Student: The target is a bacterial CBS domain-containing protein, with this sequence: MKVASILKVKGTTVETTPPRTSIATSARLLRDKHIGALVVSEDGIGVLGIITERDIVHGLADRGPSLLDLPVSLVMTRAPVTCTPDDDIQTVMSQMTRRRLRHLPVVVGGRLQGIVSIGDVVKHRLDELETEANVLRDAFLARQ

The starting minibinder is: MSQKVKNALSLAEQFMENNGLDKDEIKDIIYEVIDDEDDIEELLKEVDEISKKVKKKKKKKKKN

Backbone model:
């Protein structure tokens, strides 16, 4: 199964925010959209970075409430790891868990196509395993 | 135990043993991926047991 299959089900909509957006505004967007990450982009196409709920929590623990007034560009992960629609889900899952990456922007030719979370990838991997088990069971039953 | 729970537990065990994820990281993924509350409860219990086994192995190998 490819990353493209996740985007087909989830959709290609990805929430972006300009680099000057405050952390406070970013936190509100994350809450209101029920998402764990925002792609930081000037134009919604190029990827400058990624800011996550975890980044904000860790930032508050390190800097206290003054974090909330900072622009997201000062807190975000720059040059984030990305994937492509053609990447295999098992490979992406292994990369994400080994490197502790919870979100990957999906990019083609420098252009943002979507975003996948570790939850998206694991969910689709579980669906693959369930389908594989059903095929083996059906083949076994057919031989009875 | 359902096939979905068995598969999820197998992945969780791989993540803890091979990729070094701790139980809290695994529990976050379980909550994100699994909708059925009985399945969640079963998975959380099993993950706690695996985590205890991994911690015991680490203590036996630790210096001093």

Tutor: All structures here are predicted, and every change in binding is a model's estimate rather than a measurement.

Student: What happens when the binder's aspartate 28 goes to tyrosine?

Tutor: Predicted affinity increases. Asp28, on the second helix, only grazes the target's Arg54 and Arg102, whereas Tyr28 lies against Arg102, probably helped by its broad ring. The binder's Glu25 also switches its salt bridge from Arg100 to Arg102, while its Glu32 loses contacts with Ser117 and Gly119. Tyr28 joins the working design.

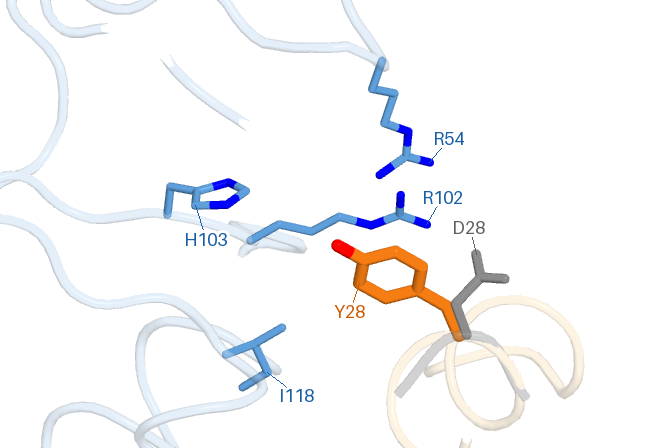
Aspartate 28 to tyrosine near the target's Arg54, Arg102, His103 and Ile118, with the old side chain gray, the new one orange and target residues blue. Only one of the repeated predictions is pictured each time, with dashes for its possible hydrogen bonds; a bond that most other predictions lack is treated as absent in the text.

Student: And valine 33 to tyrosine, on the same helix?

Tutor: Predicted binding is much weaker. Val33 nestles against the target's Gly119, Val122 and Lys123, but with tyrosine the model cannot place the binder reliably. Glycine lets a neighbour approach very closely, so there may be no room for a ring.

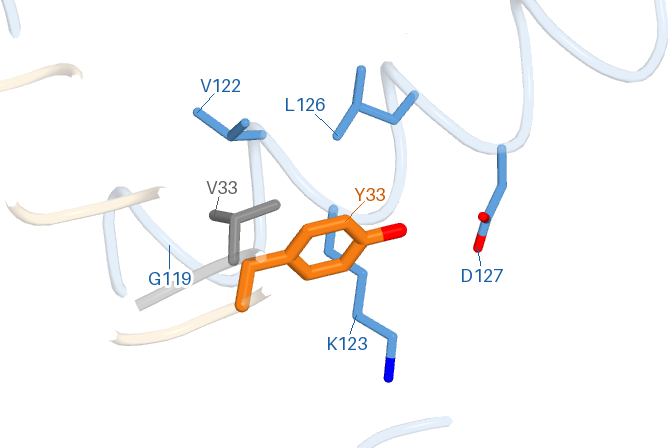
Valine 33 to tyrosine, with the target's Gly119, Val122, Lys123, Leu126 and Asp127.

Student: What about asparagine 7 to aspartate, on the first helix?

Tutor: Predicted affinity decreases sharply. Asn7 rests on the target's Leu129, and the aspartate variant has no dependable binding arrangement. The shape hardly changes, so a negative charge beside that leucine and the acidic Glu130 is a plausible cause.

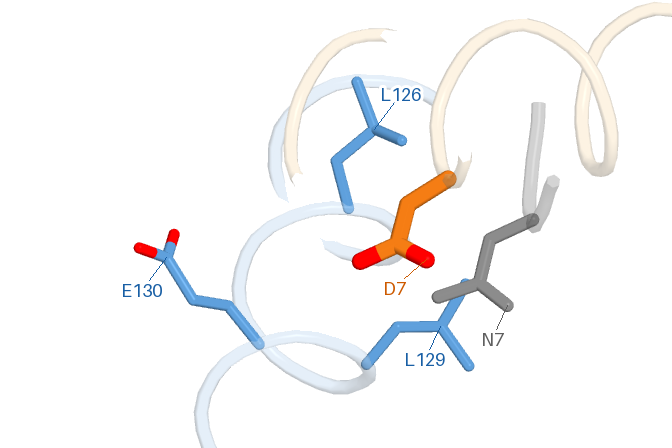
Asparagine 7 to aspartate, with the target's Leu126, Leu129 and Glu130.

Student: Suppose asparagine 7 goes to glutamine, and aspartate 22 to tyrosine?

Tutor: The pair is far inferior by the score, and the complex becomes uncertain. Glutamine lengthens the side chain that meets the target's Leu129, while tyrosine removes a charge from the binder's loop, where Asp22 has no consistent target contact. Either replacement could be responsible.

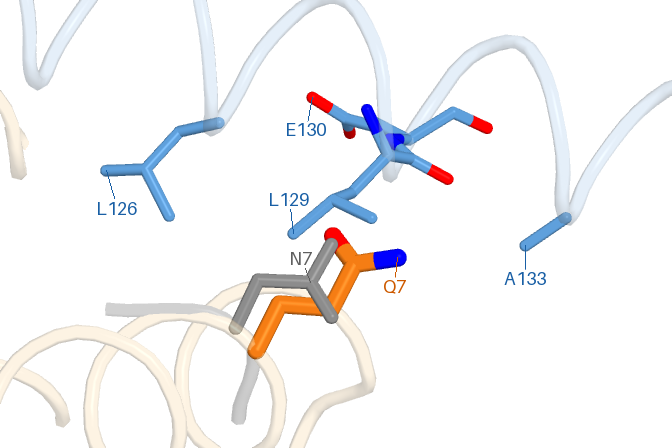
Asparagine 7 to glutamine, with the target's Leu126, Leu129, Glu130 and Ala133.

Student: How does asparagine 7 to tryptophan fare with glycine 20 to aspartate?

Tutor: The modelled interaction gets much weaker. Trp7 reaches beyond the target's Leu129 to Glu130 and Ala133, and Asp20, in the loop, keeps glycine's backbone hydrogen bond to Arg100 while adding contact with Thr97. However, the binder's Leu11 and Phe15 lose touch with Arg125 and Val122, respectively. The new contacts may come at the expense of central packing.

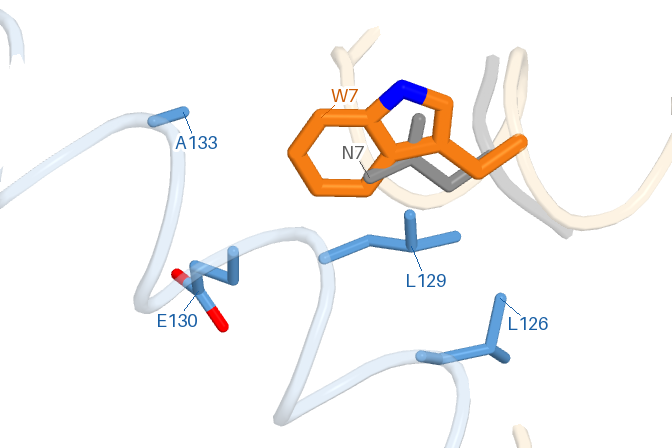
Asparagine 7 to tryptophan, with the target's Leu126, Leu129, Glu130 and Ala133.

Student: What do alanine 8 to glutamate and phenylalanine 15 to leucine do together?

Tutor: They are predicted to impair binding severely, leaving no trustworthy placement. On the first helix, Ala8 touches the target's Leu126 and Phe15 covers Met93, Thr97 and Val122. A charge against leucine could be costly, as could a smaller side chain on that largely nonpolar patch, but this round cannot separate them.

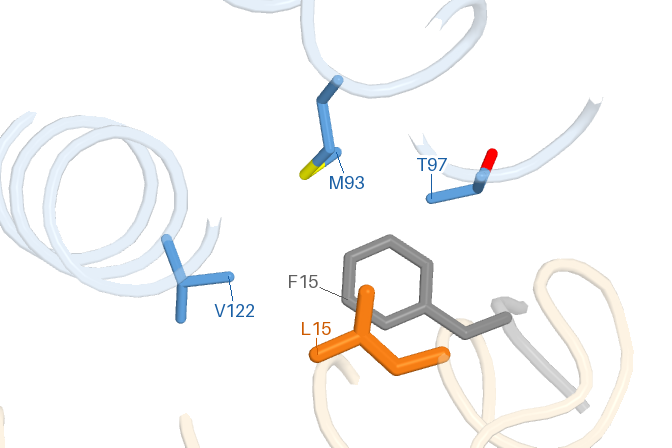
Phenylalanine 15 to leucine, with the target's Met93, Thr97 and Val122.

Student: And leucine 21 to isoleucine, in the loop?

Tutor: Predicted binding is weaker. Leu21 touches the target's Thr97 and Arg100, while Ile21 keeps only Thr97. Isoleucine branches closer to the backbone, which may suit this loop less well.

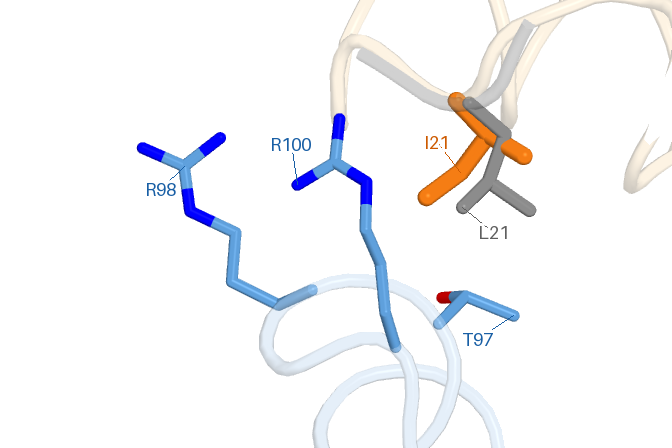
Leucine 21 to isoleucine, with the target's Thr97, Arg98 and Arg100.

Student: What comes of leucine 11 to phenylalanine?

Tutor: Predicted affinity falls steeply. Leu11 fits against the target's Arg125 and Leu126, and with phenylalanine the binder's position is unresolved. Both side chains are hydrophobic, so the larger, rigid ring is the likely difficulty.

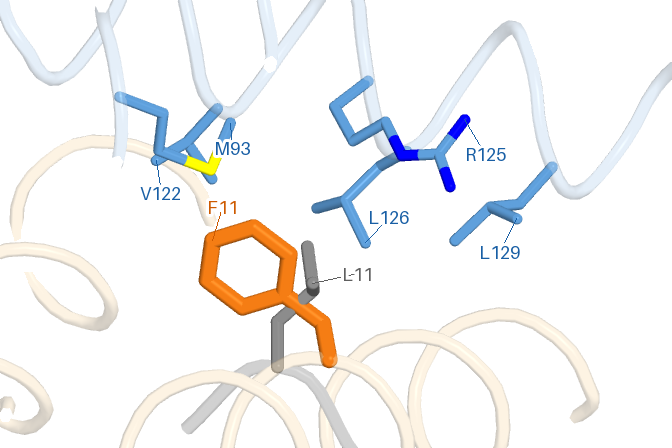
Leucine 11 to phenylalanine, with the target's Met93, Val122, Arg125, Leu126 and Leu129.

Student: How about glutamate 25 to glutamine?

Tutor: The modelled interaction weakens greatly, and no convincing complex emerges. Glu25, on the second helix, forms salt bridges with the target's Arg54 and Arg102. Glutamine has nearly the same shape but is neutral, which suggests that the charge matters here.

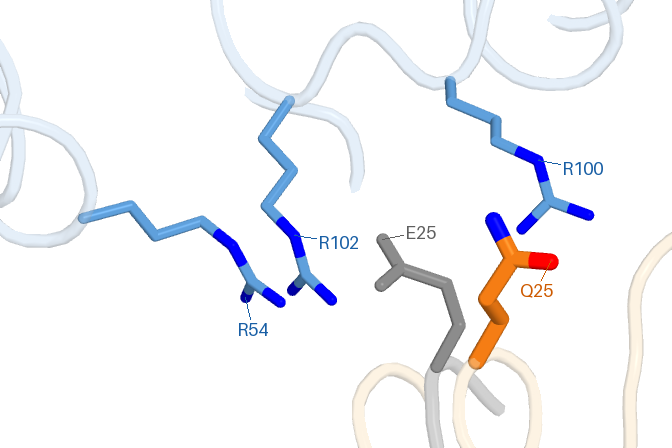
Glutamate 25 to glutamine, with the target's Arg54, Arg100 and Arg102.

Student: What if lysine 4 goes to arginine, and leucine 21 to alanine?

Tutor: This design is superior by the score. Lys4, early in the first helix, only brushes the target's Glu130. Arg4 lies against Leu126 and Glu130 and forms salt bridges with Asp127 and Glu130, as suits its broad, positively charged tip. Ala21 gives up leucine's contacts, and the binder's Gly20 loses its hydrogen bond to Arg100, while Tyr28 gains contact with Ile118. Arginine is a tempting explanation, but neither replacement appears alone. Both enter the working design.

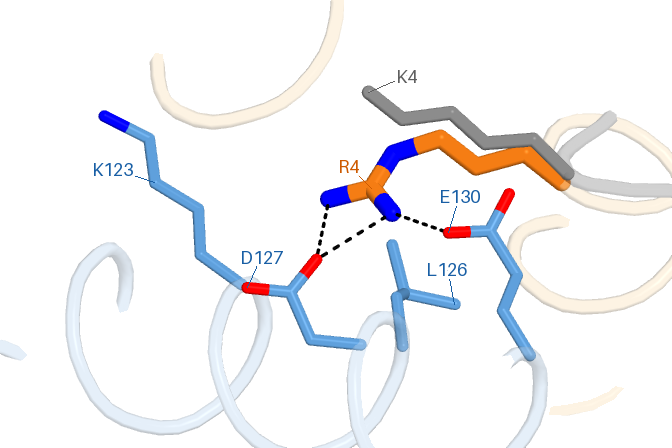
Lysine 4 to arginine, with the target's Lys123, Leu126, Asp127 and Glu130.

Student: Then asparagine 19 to tyrosine, with lysine 53 to arginine?

Tutor: Predicted affinity decreases. Asn19, at the end of the first helix, hydrogen bonds to the target's Thr97 and Arg98. Tyr19 still touches both and reaches Ser94, but those bonds are gone. Position 53, on the binder's third helix, has no lasting target contact with either side chain.

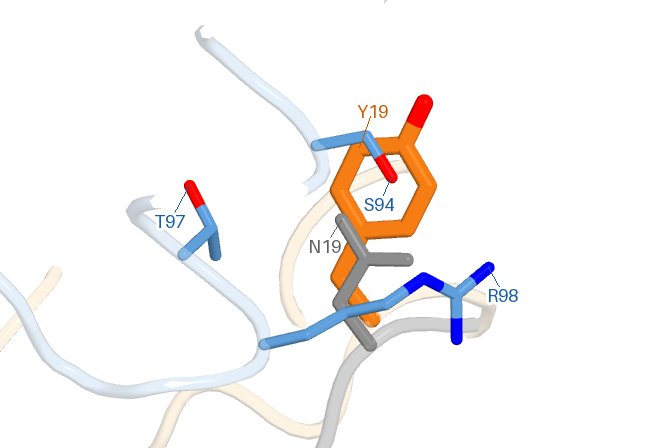
Asparagine 19 to tyrosine, with the target's Ser94, Thr97 and Arg98.

Student: And asparagine 19 to tyrosine by itself?

Tutor: Predicted binding is again weaker than for the working design, with the same exchange of contacts. Tyrosine alone is therefore enough to cause a decline. Apparently its wider surface does not make up for the small amide's hydrogen bonds.

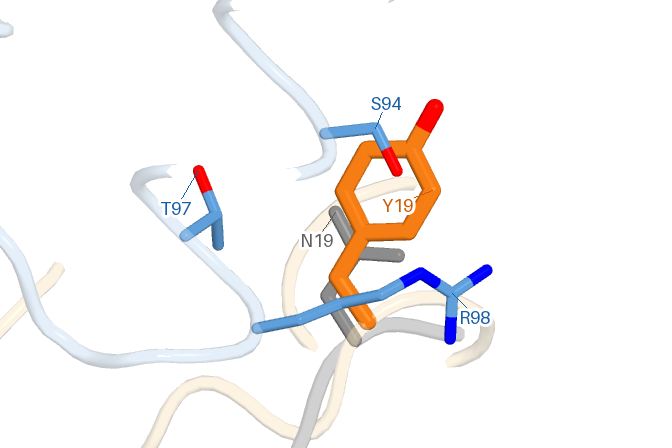
Asparagine 19 to tyrosine alone, with the target's Ser94, Thr97 and Arg98.

Student: What does glutamate 32 to aspartate do?

Tutor: It is predicted to impair binding greatly, and the model finds no reliable arrangement. Glu32 only skims the target's Gly119 and Lys123, so the contacts do not explain this. Aspartate's shorter reach or lower preference for helices might contribute.

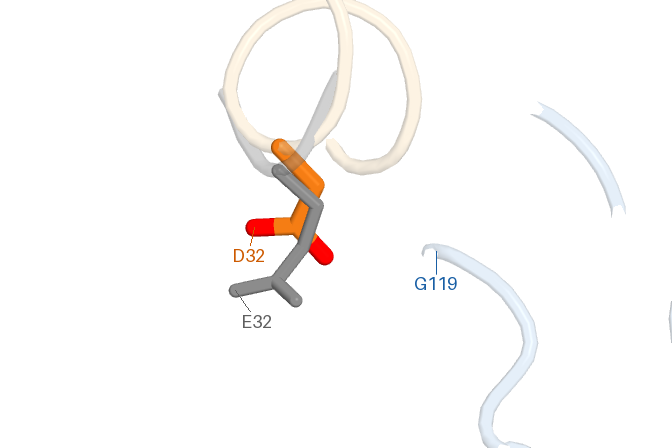
Glutamate 32 to aspartate, with the target's Gly119.

Student: And valine 33 to leucine?

Tutor: The modelled interaction gets far weaker. Valine's fit against the target's Gly119, Val122 and Lys123 gives way to an uncertain complex, as with tyrosine. Leucine stays hydrophobic and adds just one carbon, so this site seems strict about size and shape.

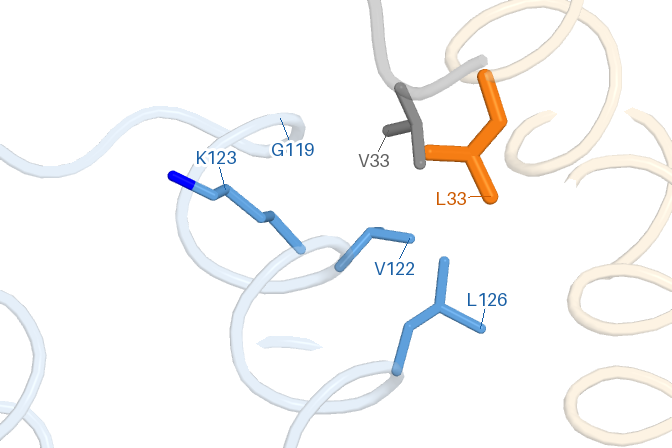
Valine 33 to leucine, with the target's Gly119, Val122, Lys123 and Leu126.

Student: What about asparagine 7 to leucine, with tyrosine 28 back to aspartate?

Tutor: The result is inferior by the score. Leu7 keeps the target's Leu129 and adds Glu130. Asp28 trades the ring's packing on Arg102 and Ile118 for salt bridges with Arg54 and Arg102, while the binder's Glu25 loses its own bridge to Arg102. The two acids may be competing. That agrees with the first round, although Leu7 could share the blame.

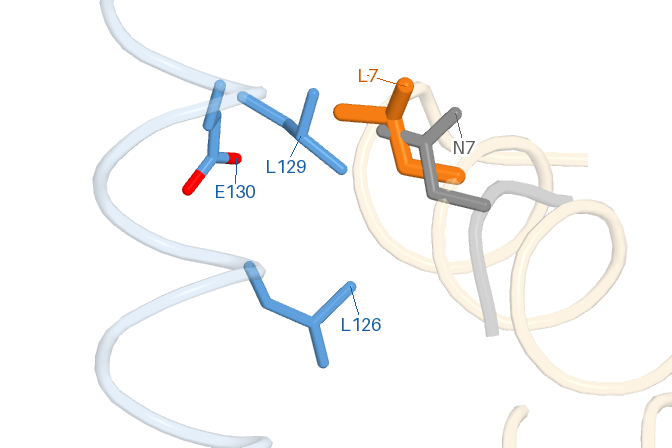
Asparagine 7 to leucine, with the target's Leu126, Leu129 and Glu130.

Student: How does phenylalanine 15 to tryptophan fare with asparagine 19 to tyrosine?

Tutor: Predicted affinity decreases substantially. Trp15 meets the target's Met93, Thr97 and Val122, as phenylalanine does, and Tyr19 again lacks asparagine's hydrogen bonds. The binder's Leu11 also loses Arg125, and Tyr28 loses Ile118. The decline exceeds that for Tyr19 alone, perhaps because two enlarged side chains a helical turn apart shift the binder.

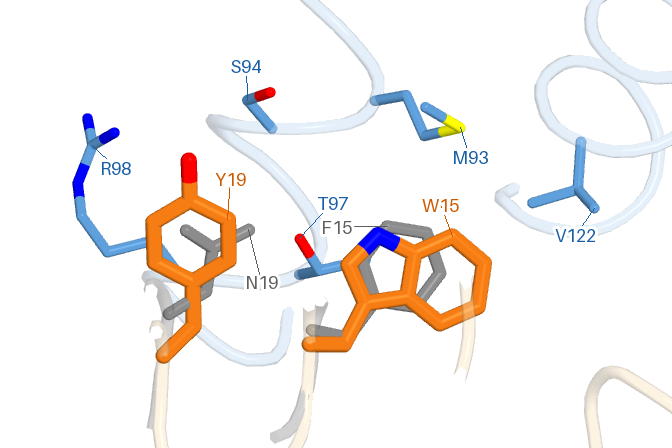
Phenylalanine 15 to tryptophan and asparagine 19 to tyrosine, with the target's Met93, Ser94, Thr97, Arg98 and Val122.

Student: And alanine 8 to phenylalanine, with phenylalanine 15 to tryptophan?

Tutor: Predicted binding is essentially unchanged. Phe8 keeps alanine's contact with the target's Leu126 and adds Val122, while Trp15 covers the same patch as Phe15. Both may be tolerated, or one may offset the other. The working design stays as it is.

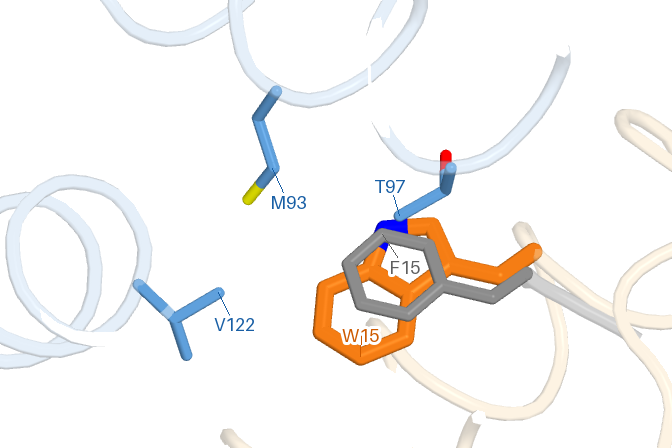
Phenylalanine 15 to tryptophan, with the target's Met93, Thr97 and Val122.

Student: Which design comes out best overall?

Tutor: The one with lysine 4 to arginine, leucine 21 to alanine and aspartate 28 to tyrosine. Its predicted binding is much stronger than the starting design's, and its interface is modelled with confidence. The sequence is: MSQRVKNALSLAEQFMENNGADKDEIKYIIYEVIDDEDDIEELLKEVDEISKKVKKKKKKKKKN

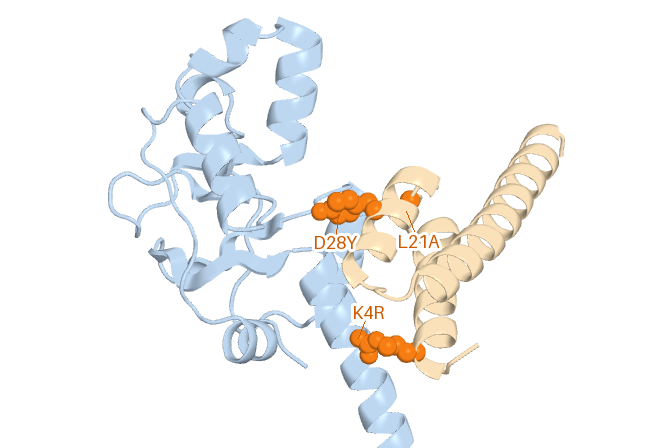
The whole final complex, with the target pale blue, the binder pale orange and side chains that differ from the start as orange spheres.

Student: So what does this target want from a binder?

Tutor: The predictions favor a closely fitted nonpolar centre. The binder's Leu11 and Phe15 cover the target's Met93, Thr97, Val122, Arg125 and Leu126, with Ala8 alongside. Its Ile29 and Val33 meet the stretch from Ile118 to Lys123. Position 11 prefers leucine to phenylalanine, and position 33 prefers compact valine, whereas 8 and 15 can take larger aromatics together.

Around that centre, they favor a negative Glu25 for the target's Arg54 and Arg102, an aromatic Tyr28 against Arg102 and Ile118, and a small, hydrogen-bonding Asn19 for Thr97 and Arg98. A positive Arg4 complements the target's Asp127 and Glu130, though its support comes only in combination with Ala21.

They argue against enlarging positions 11 or 33, neutralizing 25, shortening 32, or placing aspartate at 7, tyrosine at 19 or isoleucine at 21. Even chemically modest replacements can be costly in these models, and touching more of the target does not by itself improve predicted binding.